A tryptophan lies on one of the helices of this binding site, followed along the helix by a strip of valines and a leucine, with charged side chains and loop backbone nearby. The site belongs to a BadM/Rrf2 family transcriptional regulator from Actinomycetota, and its partner here is a helical minibinder of 64 residues.

Target sequence: MLVITTKSPYALKALCELARRGDEGPVPIAEIARARDIPVQFLEGLFATLRRGGILQSQRGVKGGYQLARPPEEINLLEVVELLEGELGQGASEHGPIWEDVVRAVRDVLASQTLRDAVEREAHQAGATMYWI

Starting binder: STLFDAFKEEAGGNPLLLLIYAAIALQRIANPDTEEDREILAGIDEEFLEEVAELIEEILRKSQ

Predicted starting complex, target first:
């Protein structure tokens, strides 16, 4: 039984899809939702939050949609997670110094990894055959 | 740990996604709100923390 919310995992998948498309310009949200198998209404809420947080920008009109507001190498994963889930590690000290150390290490790694890194790891995973060429 | 294994299943072999699942679980122990949050807290033990530490080392090693 998985009891974790799906906000950050789904958001990362959708952001990776945008980053993977790169120079294609704004992408309609329904296309992103379909590409990553995300319920469109759920993704609408995530994208509204990501836009208010400066990670996404939107464009209205017939050629409108969403695109990254900053290059993927400038979007660290911690800012995505904390925008959606709140500040990581509040209250960890109540569980002892090992918990504080682990939480701090997790925060540091997420802050050191970017959306570009996530896209590269995803491509590595999905394109195993391509790596042997 | 049982909790970490469940996260591995959900992450499908993506270590950054696995780390995000772990981060959310650690966030919830700080502010348990629901019965599900308290179940997560019960699943976080020394083995879980060791597995998270190993994941962190793996991620950093491959970021050279």
């Amino acid at each position: 039984m998985l009891v974790i919310t799906t906000k950050s995992p789904y958001a990362l998948k959708a952001l990776c899809e945008l980053a993977r498309r790169g120079d294609e310009g704004p992408v309609p949200i329904a296309e992103i939702a379909r590409a990553r198998d995300i319920p469109v209404q759920f993704l609408e809420g995530l994208f509204a939050t990501l836009r208010r947080g400066g990670i996404l920008q939107s464009q209205r009109g017939v050629k409108g949609g969403y695109q990254l507001a900053r290059p993927p190498e400038e979007i660290n994963l911690l800012e995505v997670v904390e925008l959606l889930e709140g500040e990581l590690g509040q209250g960890a000290s109540e569980h002892g110094p090992i918990w504080e150390d682990v939480v701090r290490a997790v925060r540091d790694v997420l802050a050191s990894q970017t959306l570009r890194d996530a896209v590269e790891r995803e491509a590595h995973q999905a394109g195993a055959t391509m790596y042997w060429i | 740990s049982t909790l970490f294994d469940a996260f591995k299943e959900e992450a499908g072999g993506n270590p950054l996604l696995l780390l995000i699942y772990a981060a959310i679980a650690l966030q919830r122990i700080a502010n348990p709100d629901t019965e599900e949050d308290r179940e997560i807290l019960a699943g976080i033990d020394e083995e879980f923390l060791e597995e998270v530490a190993e994941l962190i080392e793996e991620i950093l090693r491959k970021s050279q």

All structures and outcomes here come from computational prediction, and real binding may differ. Each variant carries substitutions in the binder and is compared with the reference, the best design so far. Its substitutions are carried forward only if it becomes the new reference.

The first variant combines Ile24→Asn, Gln27→Asn and Ser63→Trp. On binder helix 2, Ile24 rests against target Ile4 and Glu85, and Gln27 hydrogen-bonds to target loop backbone. On helix 4, Ser63 bonds to target Gln113 and Arg121. Following these substitutions, the complex is predicted to be about equally stable. Both asparagines hydrogen-bond to target Glu85, while the tryptophan lies against Arg121 without the serine's bonds, so gains and losses may cancel.

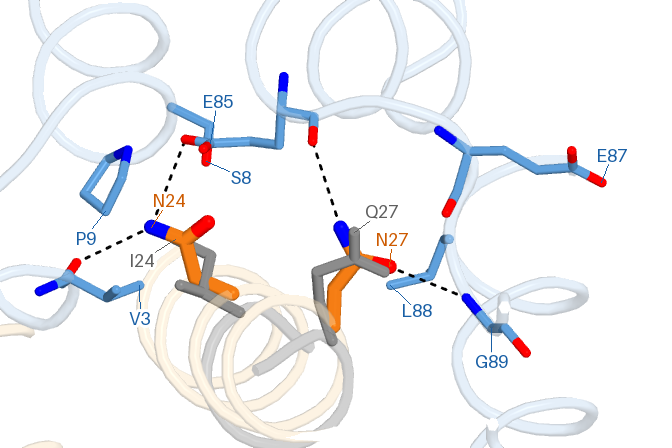
Ile24→Asn and Gln27→Asn near target Glu85 and Leu88, with old side chains gray, new ones orange and target residues blue. The close-ups each come from a single predicted structure, whose polar contacts are dashed; the discussion ignores those that don't recur across predictions.

Glu36→Arg, Leu49→Lys and Ile56→Tyr come next. Glu36, on helix 3, grazes target Val3. On helix 4, Leu49 covers target Trp99 and Val102, and Ile56 covers Ala105, Val106 and Val109. The direction of predicted binding is sharply downward. The binder cannot be placed reliably, plausibly because a charge and a bulky ring fit poorly against this nonpolar strip.

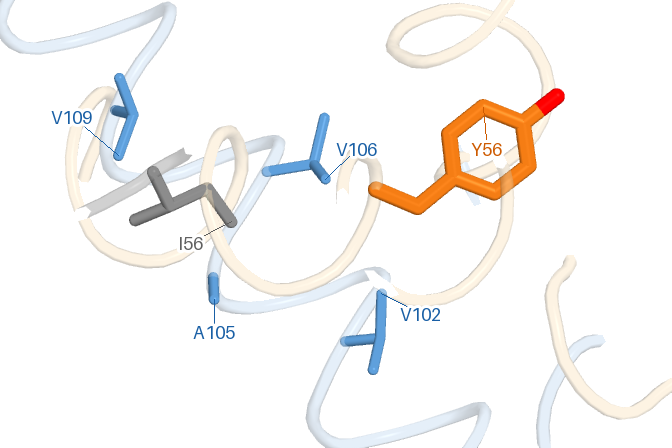
Ile56→Tyr, overlaid on the reference pose, beside target Ala105, Val106 and Val109.

Leu16→Asn and Ile24→Arg both alter helix 2. Leu16 nestles among target Leu77, Gln113, Asp117, Ala118 and Arg121, while Ile24 meets Ile4 and Glu85. The computed effect is strongly unfavorable for binding, and no dependable arrangement emerges. Enclosing a polar amide where leucine sat is probably costly, though the arginine may contribute.

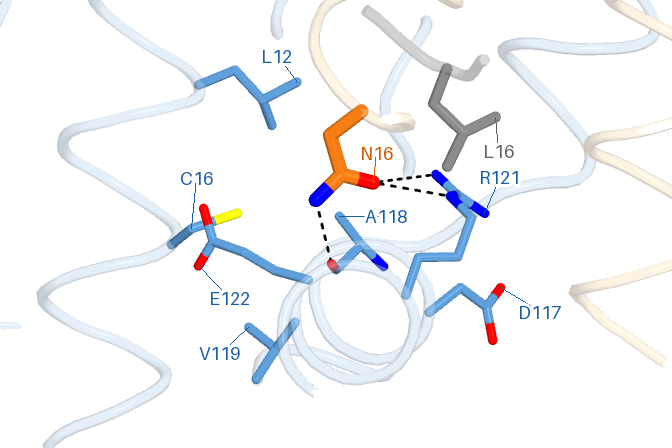
Leu16→Asn among target Leu12, Asp117, Ala118 and Arg121.

Ala23→Leu and Leu26→Arg change the middle of that helix, where Ala23 touches target Leu88 and Leu26 lies against target Trp99 and Val103. Carrying both, the binder is expected to interact far more weakly than the reference does. Its position is unresolved, but crowding at 23 or a buried charge at 26 could account for the loss.

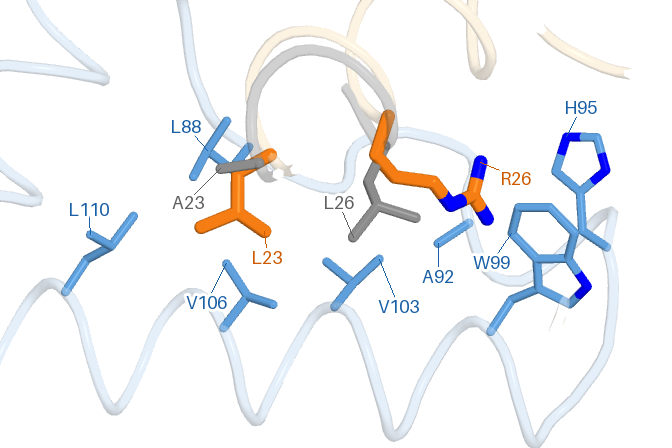
Ala23→Leu and Leu26→Arg, superimposed on the reference pose, near target Leu88, Trp99 and Val103.

Gln27→Ala and Leu60→Ala remove an amide bonded to the backbone of target Glu87 and Gly89, and a helix 4 leucine touching target Val109. In this variant, the binder's modelled hold is essentially unchanged. Ala27 still meets target Leu88 and Ala60 has no steady partner, which suggests that the lost interactions add little. Hydrogen bonds often gain little when water can supply substitutes.

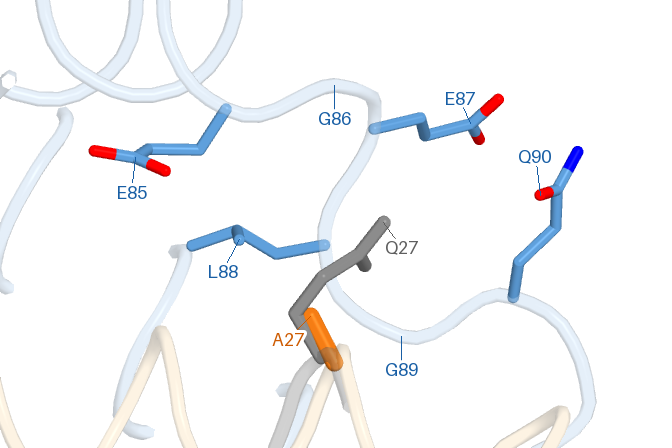
Gln27→Ala beside target Glu87, Leu88 and Gly89.

Leu60→Arg alone replaces the same leucine next to target Val109. Following this substitution, the computed complex is about as stable as before. Arginine keeps that contact, presumably through its hydrocarbon stem, although binder Ile59 loses a backbone hydrogen bond to target Arg121. Position 60 appears tolerant.

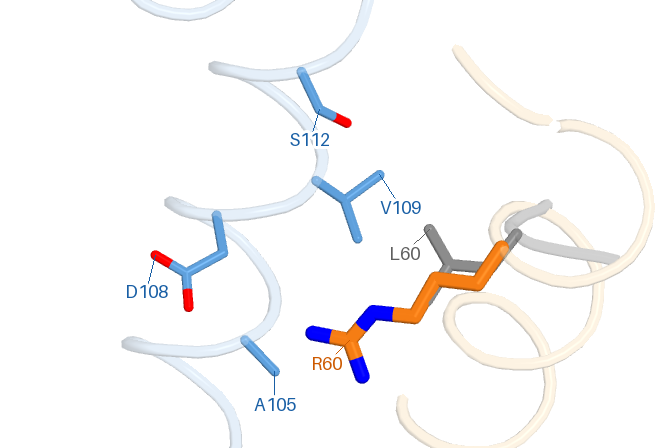
Leu60→Arg near target Ala105, Asp108 and Val109.

Leu60→Arg returns with Ile20→Val and Lys62→Glu. Ile20, on helix 2, contacts target Val81, and Lys62, on helix 4, just reaches target Arg121. Predicted binding moves upward, and this variant becomes the reference. Val20 meets target Leu12 as well as Val81, Glu62 forms a salt bridge with Arg121, and Arg60 only skims the target. Since Arg60 is neutral alone, a better fit at 20 or the complementary charge at 62 probably supplies the gain.

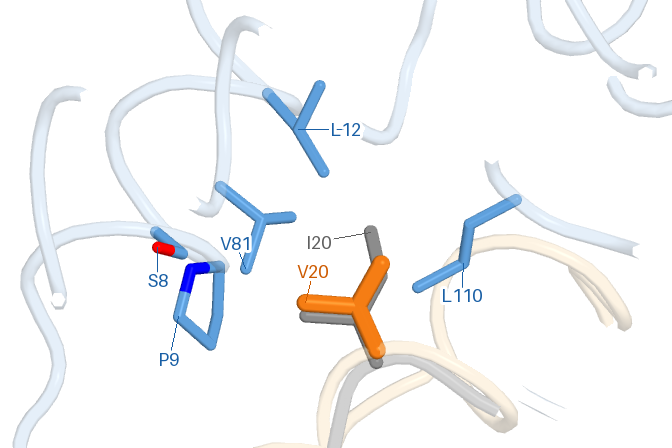
Ile20→Val among target Ser8, Pro9, Leu12 and Val81.

Leu19→Arg is paired with Ile29→Val on helix 2. Leu19 sits against target Val106, Val109 and Leu110, while Ile29 touches target Trp99 and bonds through its backbone to His95. The expected effect on binding is severely unfavorable, leaving no trustworthy model of the complex. A charge among nonpolar side chains seems a likelier cause than the slight shortening at 29.

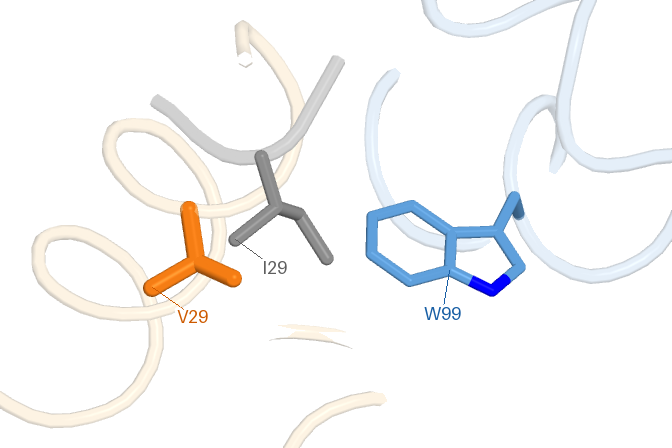
Ile29→Val, overlaid on the reference pose, beside target Trp99.

Leu26→Val and Ile44→Trp alter two neighbors of target Trp99, the first also touching Val103 and the second lying in a binder loop. Carrying them, the binder forms a predicted interaction that roughly matches that of the reference. Val26 retains only Trp99, Trp44 makes no lasting contact, and hydrogen bonds to target Glu87 and His95 disappear. The contacts do not explain why this costs so little.

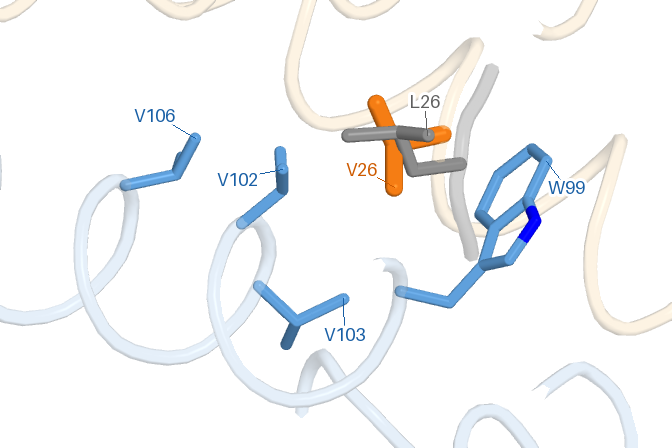
Leu26→Val near target Trp99 and Val103.

Leu16→Ala, Leu17→Met and Ile44→Gln are made together. Leu16 occupies its niche by target Leu77 and Ala118, Leu17 touches target Pro9, Leu12 and Lys13, and Ile44 meets target Trp99. In this variant, the binder's computed hold is weaker. Ala16 scarcely reaches the target, Met17 lets go of Lys13, and Gln44 has no steady partner. Contacts with target Gly91, His95 and Val103 also lapse. The emptied niche is a plausible cause, consistent with the Asn16 variant, though neither isolates it.

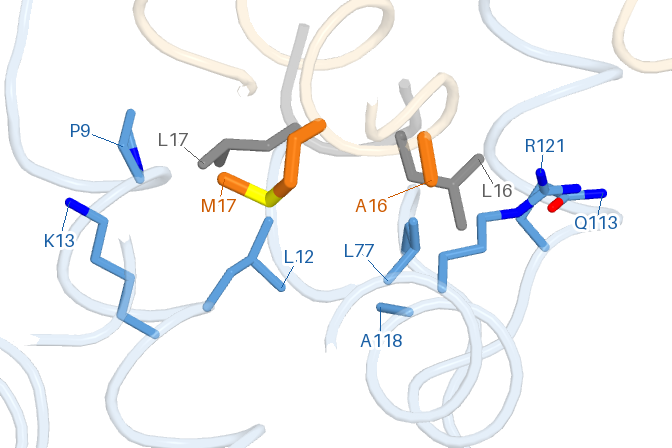
Leu16→Ala and Leu17→Met near target Pro9, Leu12, Leu77 and Arg121.

Asn31→Tyr and Ile44→Val fall in binder loops, where Asn31 brushes target Gln90 and Gly91 and Ile44 contacts Trp99. Following these substitutions, the modelled complex is about equally stable. Tyrosine lies more fully against the target loop and valine preserves the tryptophan contact. The added contact may be too peripheral to matter.

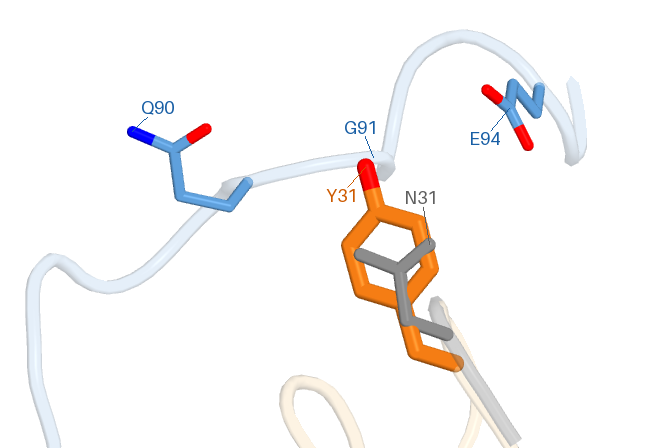
Asn31→Tyr beside target Gln90 and Gly91.

Gly13→Ser, Leu19→Tyr and Ile29→Leu follow. The backbone of Gly13, in a binder loop, bonds to target Gln125. Leu19 faces target Val106, Val109 and Leu110, and Ile29 adjoins His95 and Trp99. The expected direction for binding is steeply downward, with no credible placement of the binder. Tyrosine may be too large for the space at 19, as arginine may have been, although replacing the glycine could also strain the loop.

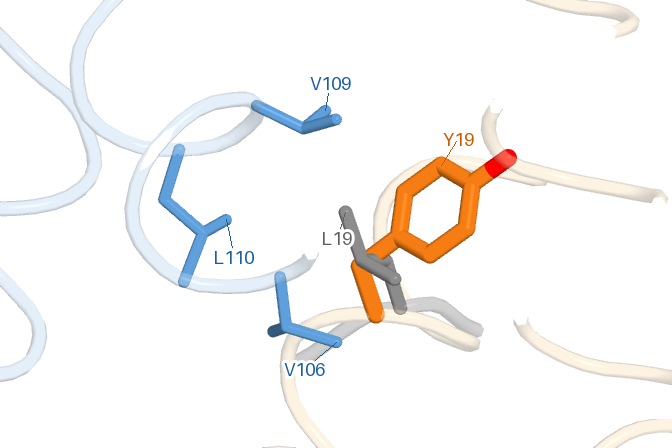
Leu19→Tyr facing target Val106, Val109 and Leu110.

Ile29→Gly, made alone, removes the side chain that leans on target Trp99 near the end of helix 2. The predicted effect is strongly favorable for binding, and the variant becomes the reference. Gly29 hardly contacts the target, but binder Ala30 takes over both the backbone hydrogen bond to target His95 and the contact with Trp99, while binder Leu49 gains target Ile98. Removing bulk apparently lets the neighboring residues settle into a better fit, something valine and leucine may be too large to allow.

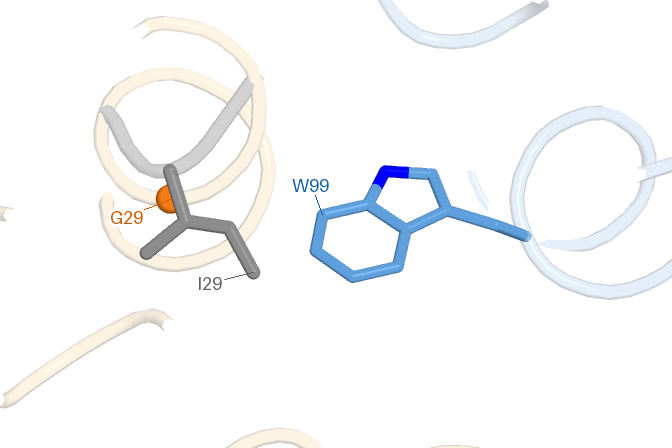
Ile29→Gly beside target Trp99.

Asn14→His and Ile59→Gln both lie near target Arg121. Asn14, in the loop before helix 2, lightly touches it along with Ala118, Glu122 and Gln125. Ile59, on helix 4, makes a backbone hydrogen bond to it and rests on target Val109. Carrying this pair, the binder has a far weaker computed interaction than the reference, and its position becomes uncertain. Histidine may crowd the loop, or glutamine may spoil a nonpolar contact.

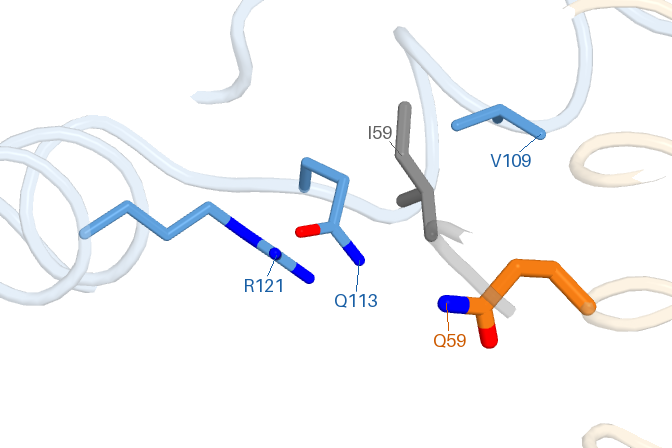
Ile59→Gln, superimposed on the reference pose, near target Val109, Gln113 and Arg121.

Glu10→Gln accompanies Ile56→Pro. Glu10, on helix 1, grazes target Lys13, and Ile56 covers target Ala105, Val106 and Val109. In this variant, the binder's expected hold is much weaker, and no contacts can be assigned with confidence. Proline lacks the backbone NH that a helix needs, so it probably distorts helix 4 where it meets the nonpolar strip.

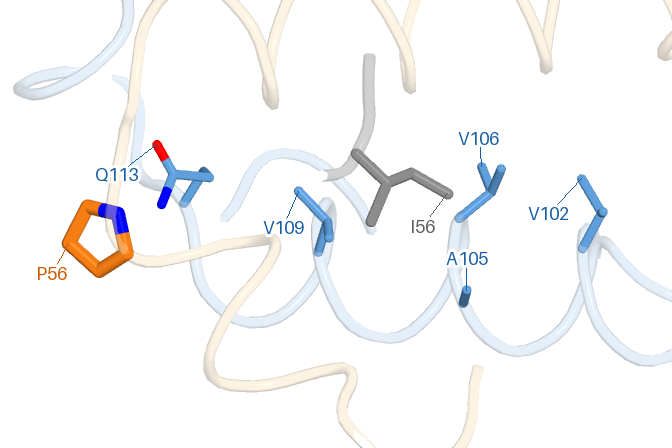
Ile56→Pro, overlaid on the reference pose, against target Ala105, Val106 and Val109.

Asn14→Ser, Asn31→Glu and Glu62→Lys exchange polar residues. Asn14 lies near target Ala118, Asn31 now bonds to the backbone of target Gln90, and Glu62 pairs with target Arg121. Following these substitutions, the complex is predicted to be far less stable, with no well-defined geometry. Lysine would turn the salt bridge into a repulsion, but the starting binder accommodates Lys62, so the loop substitutions may share responsibility.

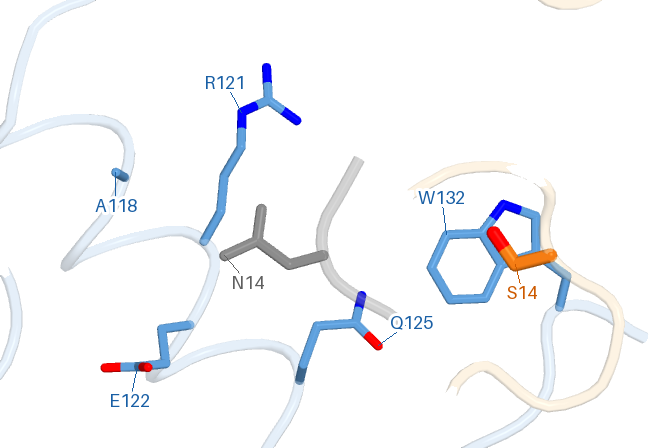
Asn14→Ser, set on the reference pose, near target Ala118, Arg121, Glu122 and Gln125.

Ile24→Ser and Gln27→Asn revisit helix 2. In the reference, Ile24 touches target Ile4, Thr6, Pro9 and Glu85, while Gln27 rests on target Leu88 and bonds to the backbone of Gly89 and Gln90. Computed binding shifts upward, and both substitutions are kept. Ser24 hydrogen-bonds to target Glu85, and Asn27 bonds to that residue's backbone while retaining Leu88. Target Lys13 also gains a salt bridge with binder Glu10 and a hydrogen bond with binder Tyr21, although the Ile59 backbone bond to Arg121 is lost. Short polar side chains seem to suit Glu85 here. The similar pair in the first variant brings no gain, perhaps because it has Asn24, comes with Trp63 or lacks the intervening substitutions.

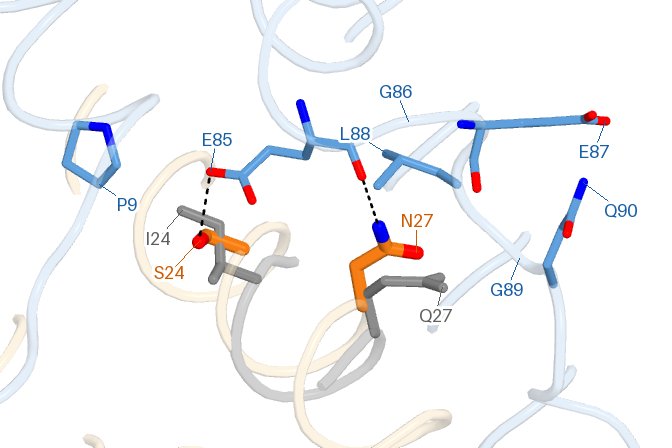
Ile24→Ser and Gln27→Asn near target Pro9, Glu85 and Leu88.

This variant is the best of the series, with predicted binding far above that of the starting design. It carries Ile20→Val, Ile24→Ser, Gln27→Asn, Ile29→Gly, Leu60→Arg and Lys62→Glu.

Final binder: STLFDAFKEEAGGNPLLLLVYAASALNRGANPDTEEDREILAGIDEEFLEEVAELIEEIRRESQ

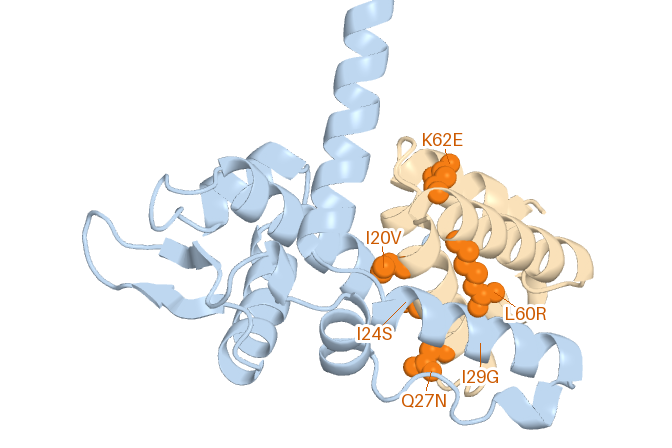
The whole final complex, with the target pale blue, the binder pale orange and side chains that differ from the start as orange spheres.

The predictions favor a binder whose helices 2 and 4 present aliphatic side chains of moderate size: Leu16 in the niche by target Leu77, Val20 against target Leu12 and Val81, and Leu19, Leu26, Leu49, Ile56 and Ile59 along the target strip from Trp99 to Leu110. The clearest single preference is for glycine at binder position 29, which appears to leave room for target Trp99. Around this core, the favored design places short hydrogen-bonding side chains at 24 and 27 facing target Glu85, and glutamates at 10 and 62 facing target Lys13 and Arg121. Binder positions 44 and 60 look permissive.

The predictions disfavor variants that put charges or large rings into the nonpolar core, shrink Leu16 or make it polar, replace Asn14, or introduce proline into helix 4. Because those substitutions all come with others, their individual costs remain inferences.